# Questions for a Nanobody Facing a BON Domain

The target is a BON domain-containing protein from Armatimonadota.

Target sequence: MASGDSAQTRMVQRELARRYIDTTMVDVRVMHGIVYVRGLLKHLRTHPEVDLEREADIIRKILRQKPGIREIIWEVGQPH

Starting nanobody, numbered straight along the chain: QVQLVESGGGLVQAGGSLRLSCTASGYIFFIGYMAWYRQAPGKERELVAAIRNFGIIDYADSVKGRFTISRDNTKNTVSLQMDSLKPEDTAVYYCNAKDLDFSTLTPSDFWGQGTQVTVSS

Every structure here is a computed model, and every verdict on binding is a prediction of interface quality that no experiment has tested.

## CDR3 beside Met25, and its neighbours

Q: Had the designers chosen glutamine in place of Asp99, in the binder's CDR3, would the binder have held onto the target more firmly?

A: Yes, more firmly, according to the prediction, and the change is carried forward. Asp99 has no lasting contact with the target; Gln99 just grazes the target's Met25, while the binder's neighbouring Lys98 loses its packing there. Since contact is traded rather than clearly gained, the benefit may come from removing a negative charge near a nonpolar methionine.

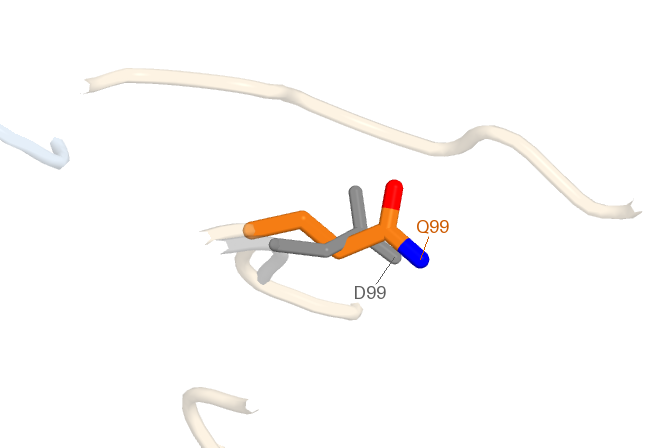
Glutamine in place of Asp99, with the old side chain gray and the new one orange; no target residue, which would be blue, is close enough to be drawn. Dashes in these pictures mark polar contacts in a single prediction; the discussion ignores those that don't recur across predictions.

Q: Please excuse the basic question, but what does a double change, leucine in place of Gly32 (CDR1) and leucine in place of Phe54 (CDR2), do to affinity for the target?

A: It reduces it greatly, by prediction, so the working design stays as it was. Gly32 only brushes the target's Thr24 and Met25, but Phe54 packs against Gln13 and Leu16 on a helix, Thr23 in a loop and Val28 on a strand. With both leucines, the model no longer places the binder reliably. Losing the aromatic ring at 54 may matter, but this pair cannot show which change does the harm.

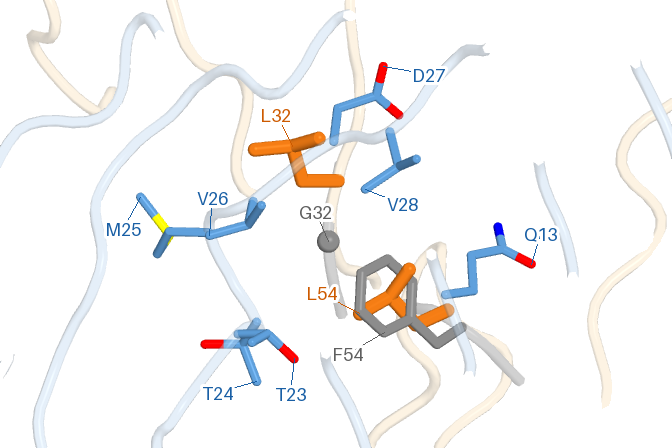
Leucine in place of Gly32 and of Phe54, drawn with the target's Gln13, Thr23, Thr24, Met25, Val26, Asp27 and Val28.

Q: Would the variant with methionine in place of Leu100 and tyrosine in place of Phe102, both in CDR3, hurt the binder's grip on the target?

A: Yes, it would weaken predicted binding severely, and the working design is unchanged. Leu100 packs on the target's Met25, Gly39 and Leu40; Phe102 covers Asp27, Arg38 and Gly39. The double variant gives no dependable placement, so its new contacts cannot be read. One possibility is that this snug, largely nonpolar area tolerates new shapes and an added hydroxyl poorly, with the blame undivided.

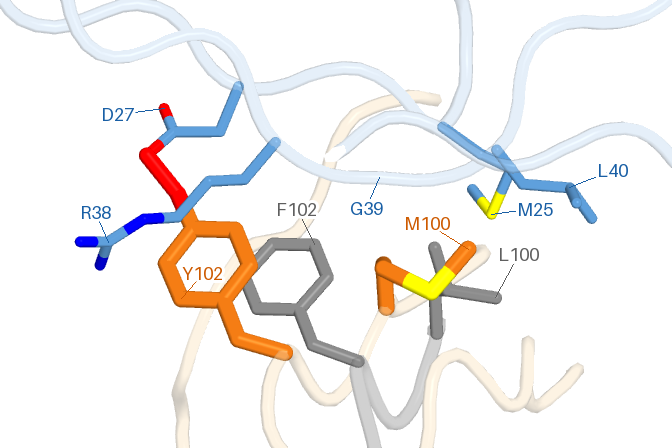
Methionine in place of Leu100 and tyrosine in place of Phe102, with the target's Met25, Asp27, Arg38, Gly39 and Leu40.

## CDR2 on the helix, CDR1 over Thr24

Q: Had the designers chosen tyrosine in place of Phe54, alone this time, would the binder have held onto the target more firmly?

A: No, less firmly, the prediction says, and Phe54 stays. Tyr54 still packs on the target's Gln13, Leu16 and Val28 and gains a hydrogen bond to the backbone of Val26, but it loses Thr23. Nearby, the binder's Asn53 stops packing on Thr24 while its Tyr33 starts to. The extra hydroxyl probably costs more in this mostly nonpolar patch than its hydrogen bond returns.

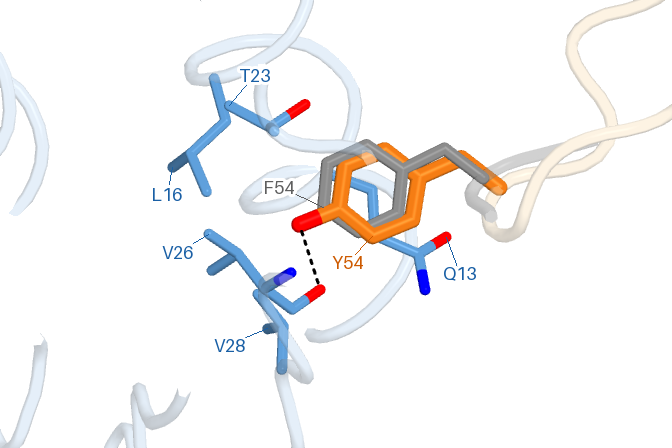
Tyrosine in place of Phe54, with the target's Gln13, Leu16, Thr23, Val26 and Val28.

Q: Please excuse another basic question, but what does tyrosine in place of Gly32 (CDR1), together with glutamate in place of Arg52 (CDR2), do to affinity for the target?

A: It raises it, by prediction, and both changes join the working design. Gly32 merely skims the target's Thr24 and Met25, whereas Tyr32 packs on Met25. Arg52 has only a slight touch on Thr24, and Glu52 has no steady contact at all. The new aromatic surface against methionine is a plausible source of the gain, though the two changes are never tested apart.

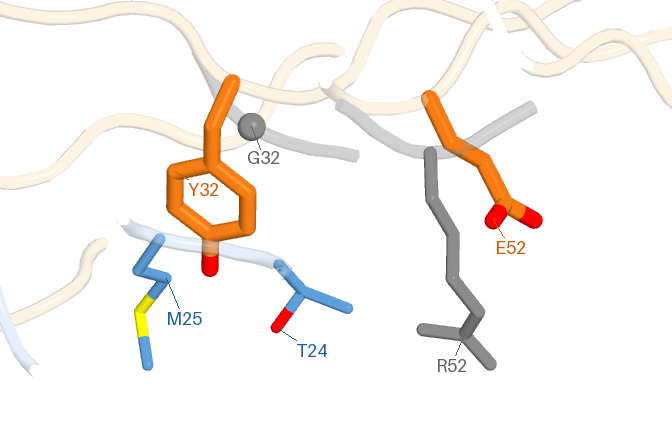
Tyrosine in place of Gly32 and glutamate in place of Arg52, with the target's Thr24 and Met25.

Q: Would the variant with glycine in place of Phe30 and serine in place of the new Tyr32, both in CDR1, hurt the binder's grip on the target?

A: Yes, it would weaken predicted binding by a wide margin; the working design keeps both aromatics. Phe30 packs on the target's Met25, Val26 and Asp27, and Tyr32 on Met25. Once both rings are gone, the modelled binder has no trustworthy position. Loss of nonpolar, aromatic surface is the likely reason, shared between the two positions.

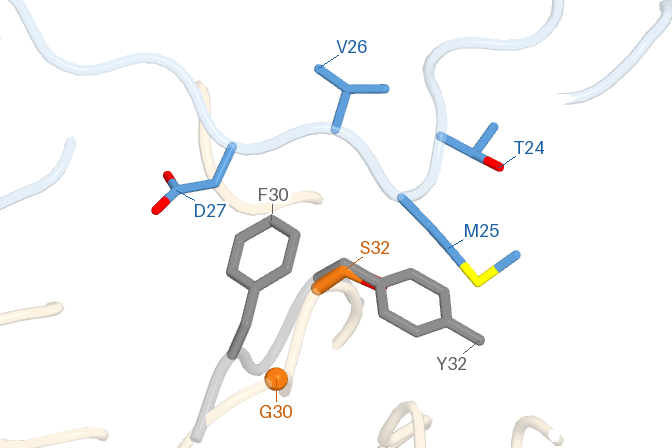
Glycine in place of Phe30 and serine in place of Tyr32, the variant laid onto the earlier design's pose, with the target's Thr24, Met25, Val26 and Asp27.

## CDR3 leucines and the CDR2 phenylalanine

Q: Had the designers chosen tyrosine in place of Leu100, would the binder have held onto the target more firmly?

A: No, far less firmly, as modelled, and Leu100 remains. This leucine packs on the target's Met25 and Gly39; with Tyr100, the complex cannot be placed with confidence. A larger, more polar side chain may simply not suit the space that leucine fills.

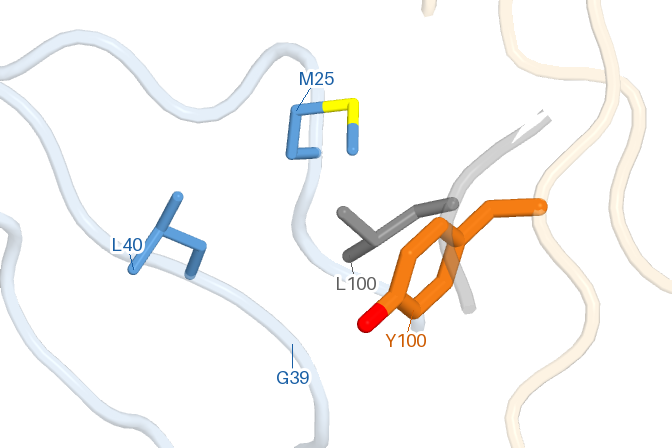
Tyrosine in place of Leu100, with the target's Met25, Gly39 and Leu40.

Q: Forgive the simple question, but what does asparagine in place of Phe30 (CDR1), with leucine in place of Phe54 (CDR2), do to affinity for the target?

A: It reduces it drastically, by prediction, and neither change is kept. Phe30 sits on the target's Met25, Val26 and Asp27, and Phe54 on Gln13, Leu16, Thr23 and Val28. The altered pair leaves the binder's placement uncertain. Two aromatic anchors are lost together, which probably explains the size of the drop but not each one's share.

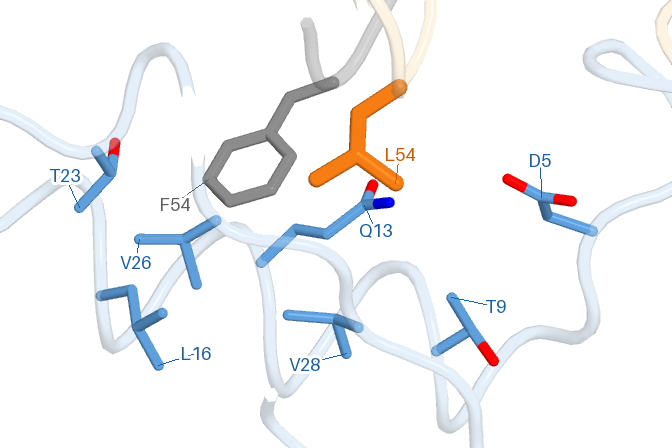
Leucine in place of Phe54, the variant laid onto the earlier design's pose, with the target's Asp5, Thr9, Gln13, Leu16, Thr23, Val26 and Val28.

Q: Would the variant with glycine in place of Leu105, late in CDR3, hurt the binder's grip on the target?

A: Yes, it would weaken predicted binding, so Leu105 stays. The leucine lightly touches the target's Gly39, Leu40 and Gly77; Gly105 keeps only a faint touch on Leu40. Even at this edge, a nonpolar side chain seems to be worth having.

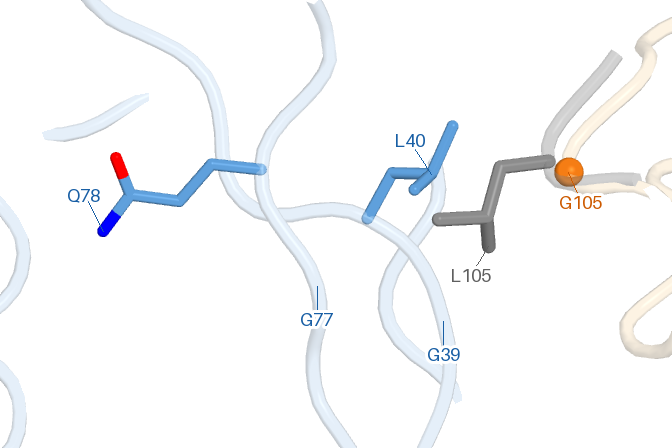
Glycine in place of Leu105, with the target's Gly39, Leu40, Gly77 and Gln78.

## CDR1, with a return to CDR2

Q: Had the designers chosen serine in place of Phe29, in CDR1, would the binder have held onto the target more firmly?

A: Yes, more firmly, on the computed evidence, and Ser29 enters the working design. Neither Phe29 nor Ser29 has a steady contact with the target, so the contacts do not explain the gain.

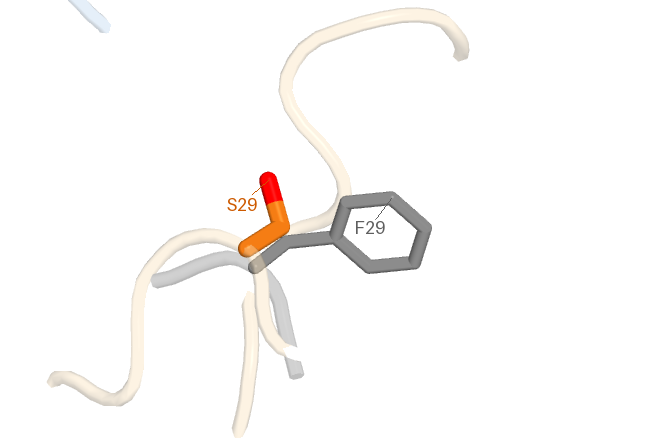
Serine in place of Phe29; no target residue is close enough to be drawn.

Q: Please excuse the basic question, but what does histidine in place of Phe30 do to affinity for the target?

A: It reduces it sharply, by prediction, and Phe30 is retained. Yet His30 still packs on the target's Met25, Val26 and Asp27, and even adds a hydrogen bond to the backbone of Val26, while the binder's Phe54 picks up packing on Val26. The contacts alone would not foretell this result; histidine's greater polarity may be the cost.

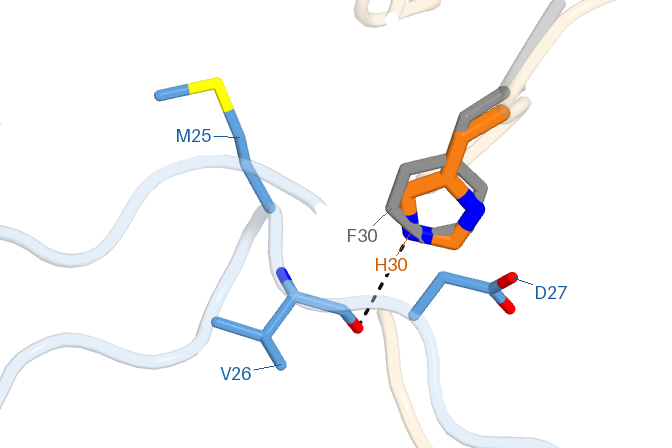
Histidine in place of Phe30, with the target's Met25, Val26 and Asp27.

Q: Would the variant with glutamate in place of Phe54 hurt the binder's grip on the target?

A: Yes, it would weaken predicted binding severely, and the working design does not change. Phe54's packing on the target's Gln13, Leu16, Thr23 and Val28 disappears as the binder takes up a different pose. There Glu54 forms a salt bridge with the target's Lys42, and its backbone hydrogen-bonds to Arg45. A negative charge is probably a poor match for the largely nonpolar patch that phenylalanine covers.

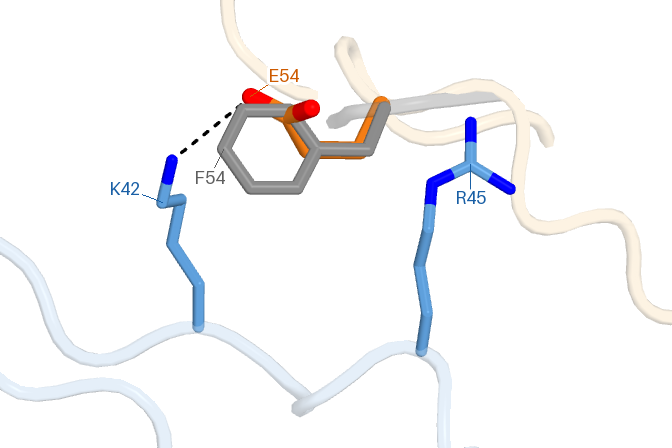
Glutamate in place of Phe54, the old binder laid onto the new pose, with the target's Lys42 and Arg45.

Q: Had the designers chosen tyrosine in place of Phe30, would the binder have held onto the target more firmly?

A: No, much less firmly, the model predicts, and Phe30 stays again. Its packing on the target's Met25, Val26 and Asp27 gives way to an arrangement too uncertain to interpret. Tyrosine keeps the aromatic ring and adds a hydroxyl, so that added polar group is the likely problem.

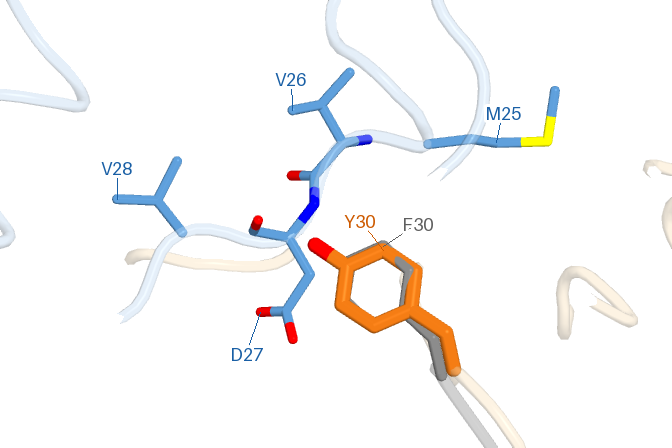
Tyrosine in place of Phe30, the variant laid onto the earlier design's pose, with the target's Met25, Val26, Asp27 and Val28.

## All three loops around the strand and Met25

Q: At the risk of asking something obvious, what does leucine in place of Phe54 (CDR2), with tyrosine in place of Phe102 (CDR3), do to affinity for the target?

A: It reduces it heavily, by prediction, and both phenylalanines remain. Leu54 keeps only Gln13 of the target residues that Phe54 packs on, losing Leu16, Thr23 and Val28. Tyr102 holds its packing on Asp27, Arg38 and Gly39 and adds a hydrogen bond to Asp27. The visible loss is at 54, which suggests leucine covers the patch less well, but the pair does not clear Tyr102.

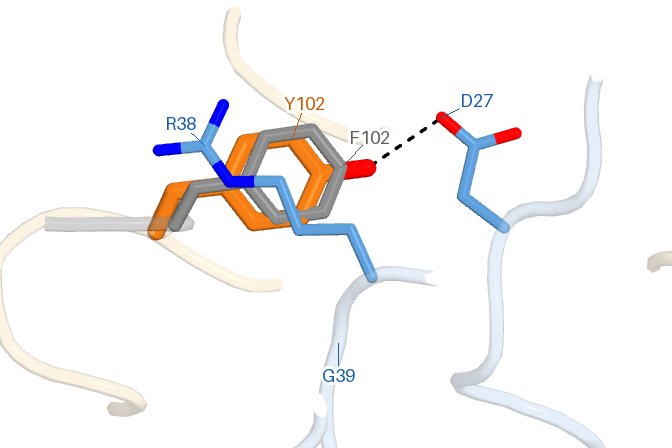
Tyrosine in place of Phe102, with the target's Asp27, Arg38 and Gly39.

Q: Would the variant with phenylalanine in place of Tyr32 (CDR1) and glycine in place of Ser103 (CDR3) hurt the binder's grip on the target?

A: No, predicted binding should hold about steady, and the working design is left as it is. Phe32 packs on the target's Thr24 and Met25 just as Tyr32 does, and residue 103 has no steady target contact either way. An aromatic ring at 32 appears to be enough, with or without its hydroxyl.

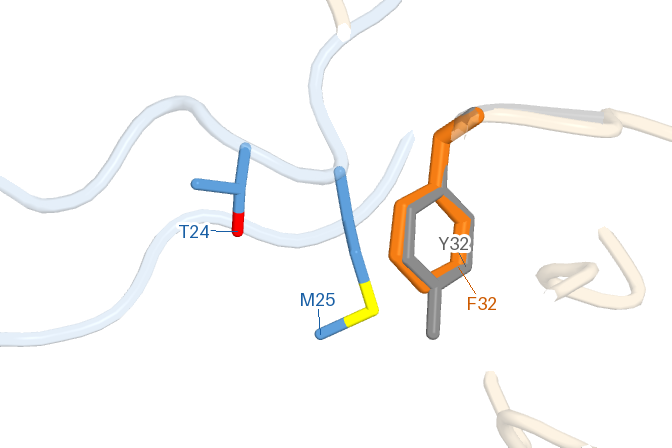
Phenylalanine in place of Tyr32, with the target's Thr24 and Met25.

Q: Had the designers chosen tyrosine in place of Leu100 now that Ser29 is present, would the binder have held onto the target more firmly?

A: No, far less firmly, by prediction, just as before Ser29 arrived. Leu100 packs on the target's Met25, Gly39 and Leu40, and Tyr100 again leaves no reliable placement. The same inference holds: tyrosine's size and polarity seem unsuited to this spot.

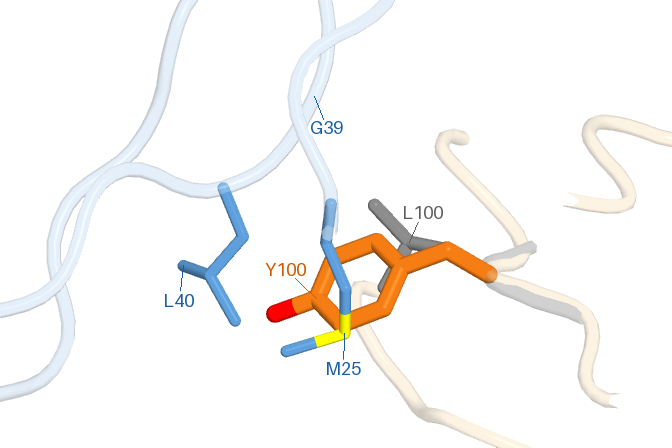
Tyrosine in place of Leu100, the variant laid onto the earlier design's pose, with the target's Met25, Gly39 and Leu40.

Q: It may sound elementary, but what does phenylalanine in place of Tyr32, on its own, do to affinity for the target?

A: It leaves it about where it was, by prediction, and Tyr32 stays in the working design. Phe32 keeps its packing on the target's Met25 but not on Thr24, while the binder's Pro107 begins to pack on Met25. The shared aromatic ring probably accounts for the near tie.

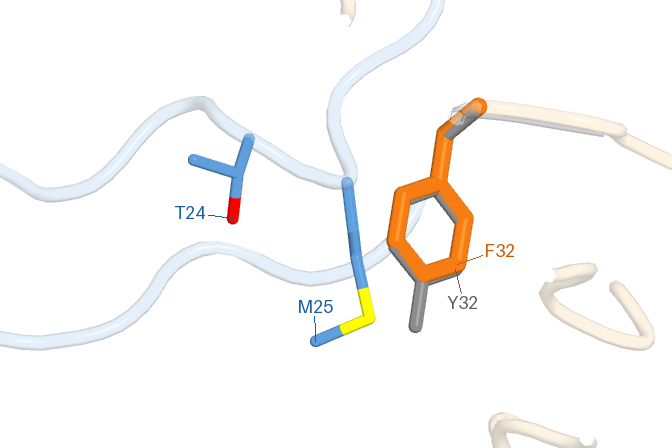
Phenylalanine in place of Tyr32, with the target's Thr24 and Met25.

Q: Would the variant with leucine in place of Asn53, in CDR2, hurt the binder's grip on the target?

A: Yes, it would weaken predicted binding profoundly, and Asn53 is kept. Its side chain hydrogen-bonds to the backbone of the target's Thr23, Thr24 and Val26, and it also packs on Thr24. Leucine's side chain cannot form hydrogen bonds, which likely explains why the modelled placement is no longer dependable.

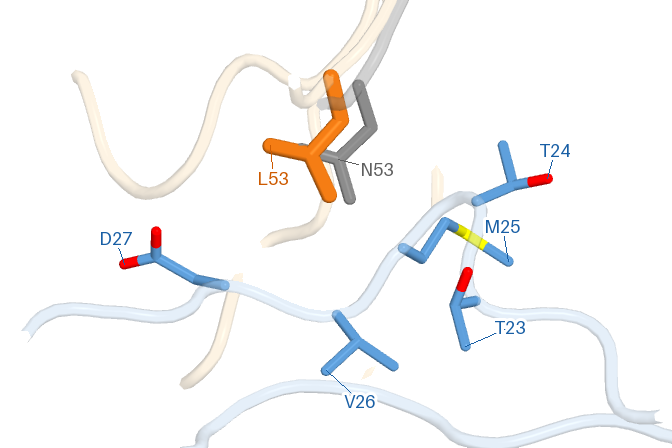
Leucine in place of Asn53, the variant laid onto the earlier design's pose, with the target's Thr23, Thr24, Met25, Val26 and Asp27.

Q: Had the designers chosen tyrosine in place of Phe30 and valine in place of Tyr32, both in CDR1, would the binder have held onto the target more firmly?

A: No, far less firmly, the prediction says, and the working design stands. Phe30's packing on the target's Met25, Val26 and Asp27, and Tyr32's on Thr24 and Met25, are replaced by no credible arrangement. Tyr30 alone already brings a large predicted loss, so valine's own effect stays hidden.

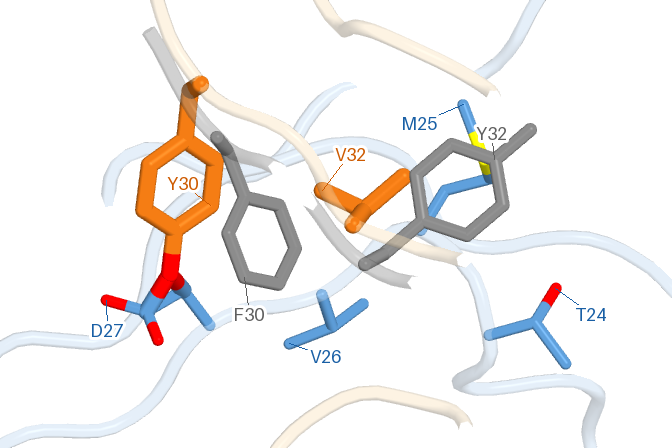
Tyrosine in place of Phe30 and valine in place of Tyr32, with the target's Thr24, Met25, Val26 and Asp27.

## What this target wants from a binder

The best design overall is the one completed by Ser29. It carries Gln99, Tyr32, Glu52 and Ser29, and is predicted to bind far better than the starting nanobody, through a confidently modelled interface.

Final design: QVQLVESGGGLVQAGGSLRLSCTASGYISFIYYMAWYRQAPGKERELVAAIENFGIIDYADSVKGRFTISRDNTKNTVSLQMDSLKPEDTAVYYCNAKQLDFSTLTPSDFWGQGTQVTVSS

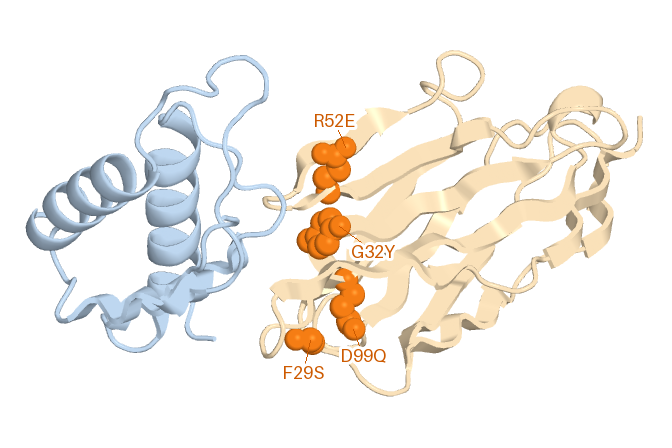
The whole final complex, target pale blue and binder pale orange, with the side chains that differ from the start as orange spheres.

The predictions favor a nonpolar, aromatic core held in register by one polar residue. At binder position 30, they favor phenylalanine against the target's Met25, Val26 and Asp27; tyrosine and histidine each fail badly alone, so an aromatic ring by itself is not enough. At 54, phenylalanine suits the patch of Gln13, Leu16, Thr23 and Val28. Tyrosine is worse there and glutamate far worse, while leucine appears only in losing pairs and remains a suspect.

Position 53 calls for asparagine, whose side chain reaches the target's backbone at Thr23, Thr24 and Val26; leucine is strongly disfavored. Position 32 favors an aromatic residue near Thr24 and Met25, with tyrosine and phenylalanine nearly equal. Serine, valine and leucine there are tested only alongside other changes, so their own effects are unknown.

In CDR3, leucine at 100 suits Met25, Gly39 and Leu40, and tyrosine is best avoided. Leucine at 105 is favored over glycine. Phenylalanine at 102 is the safe choice beside Asp27, Arg38 and Gly39, though tyrosine is never tried there alone.

Away from the core, glutamine at 99 and serine at 29 are predicted to help without strong contacts of their own, and glutamate at 52 is acceptable at least alongside Tyr32. The broad caution is against placing charge or extra polarity on the nonpolar patches: a new hydrogen bond there, as with Tyr54 or His30, does not ensure better predicted binding.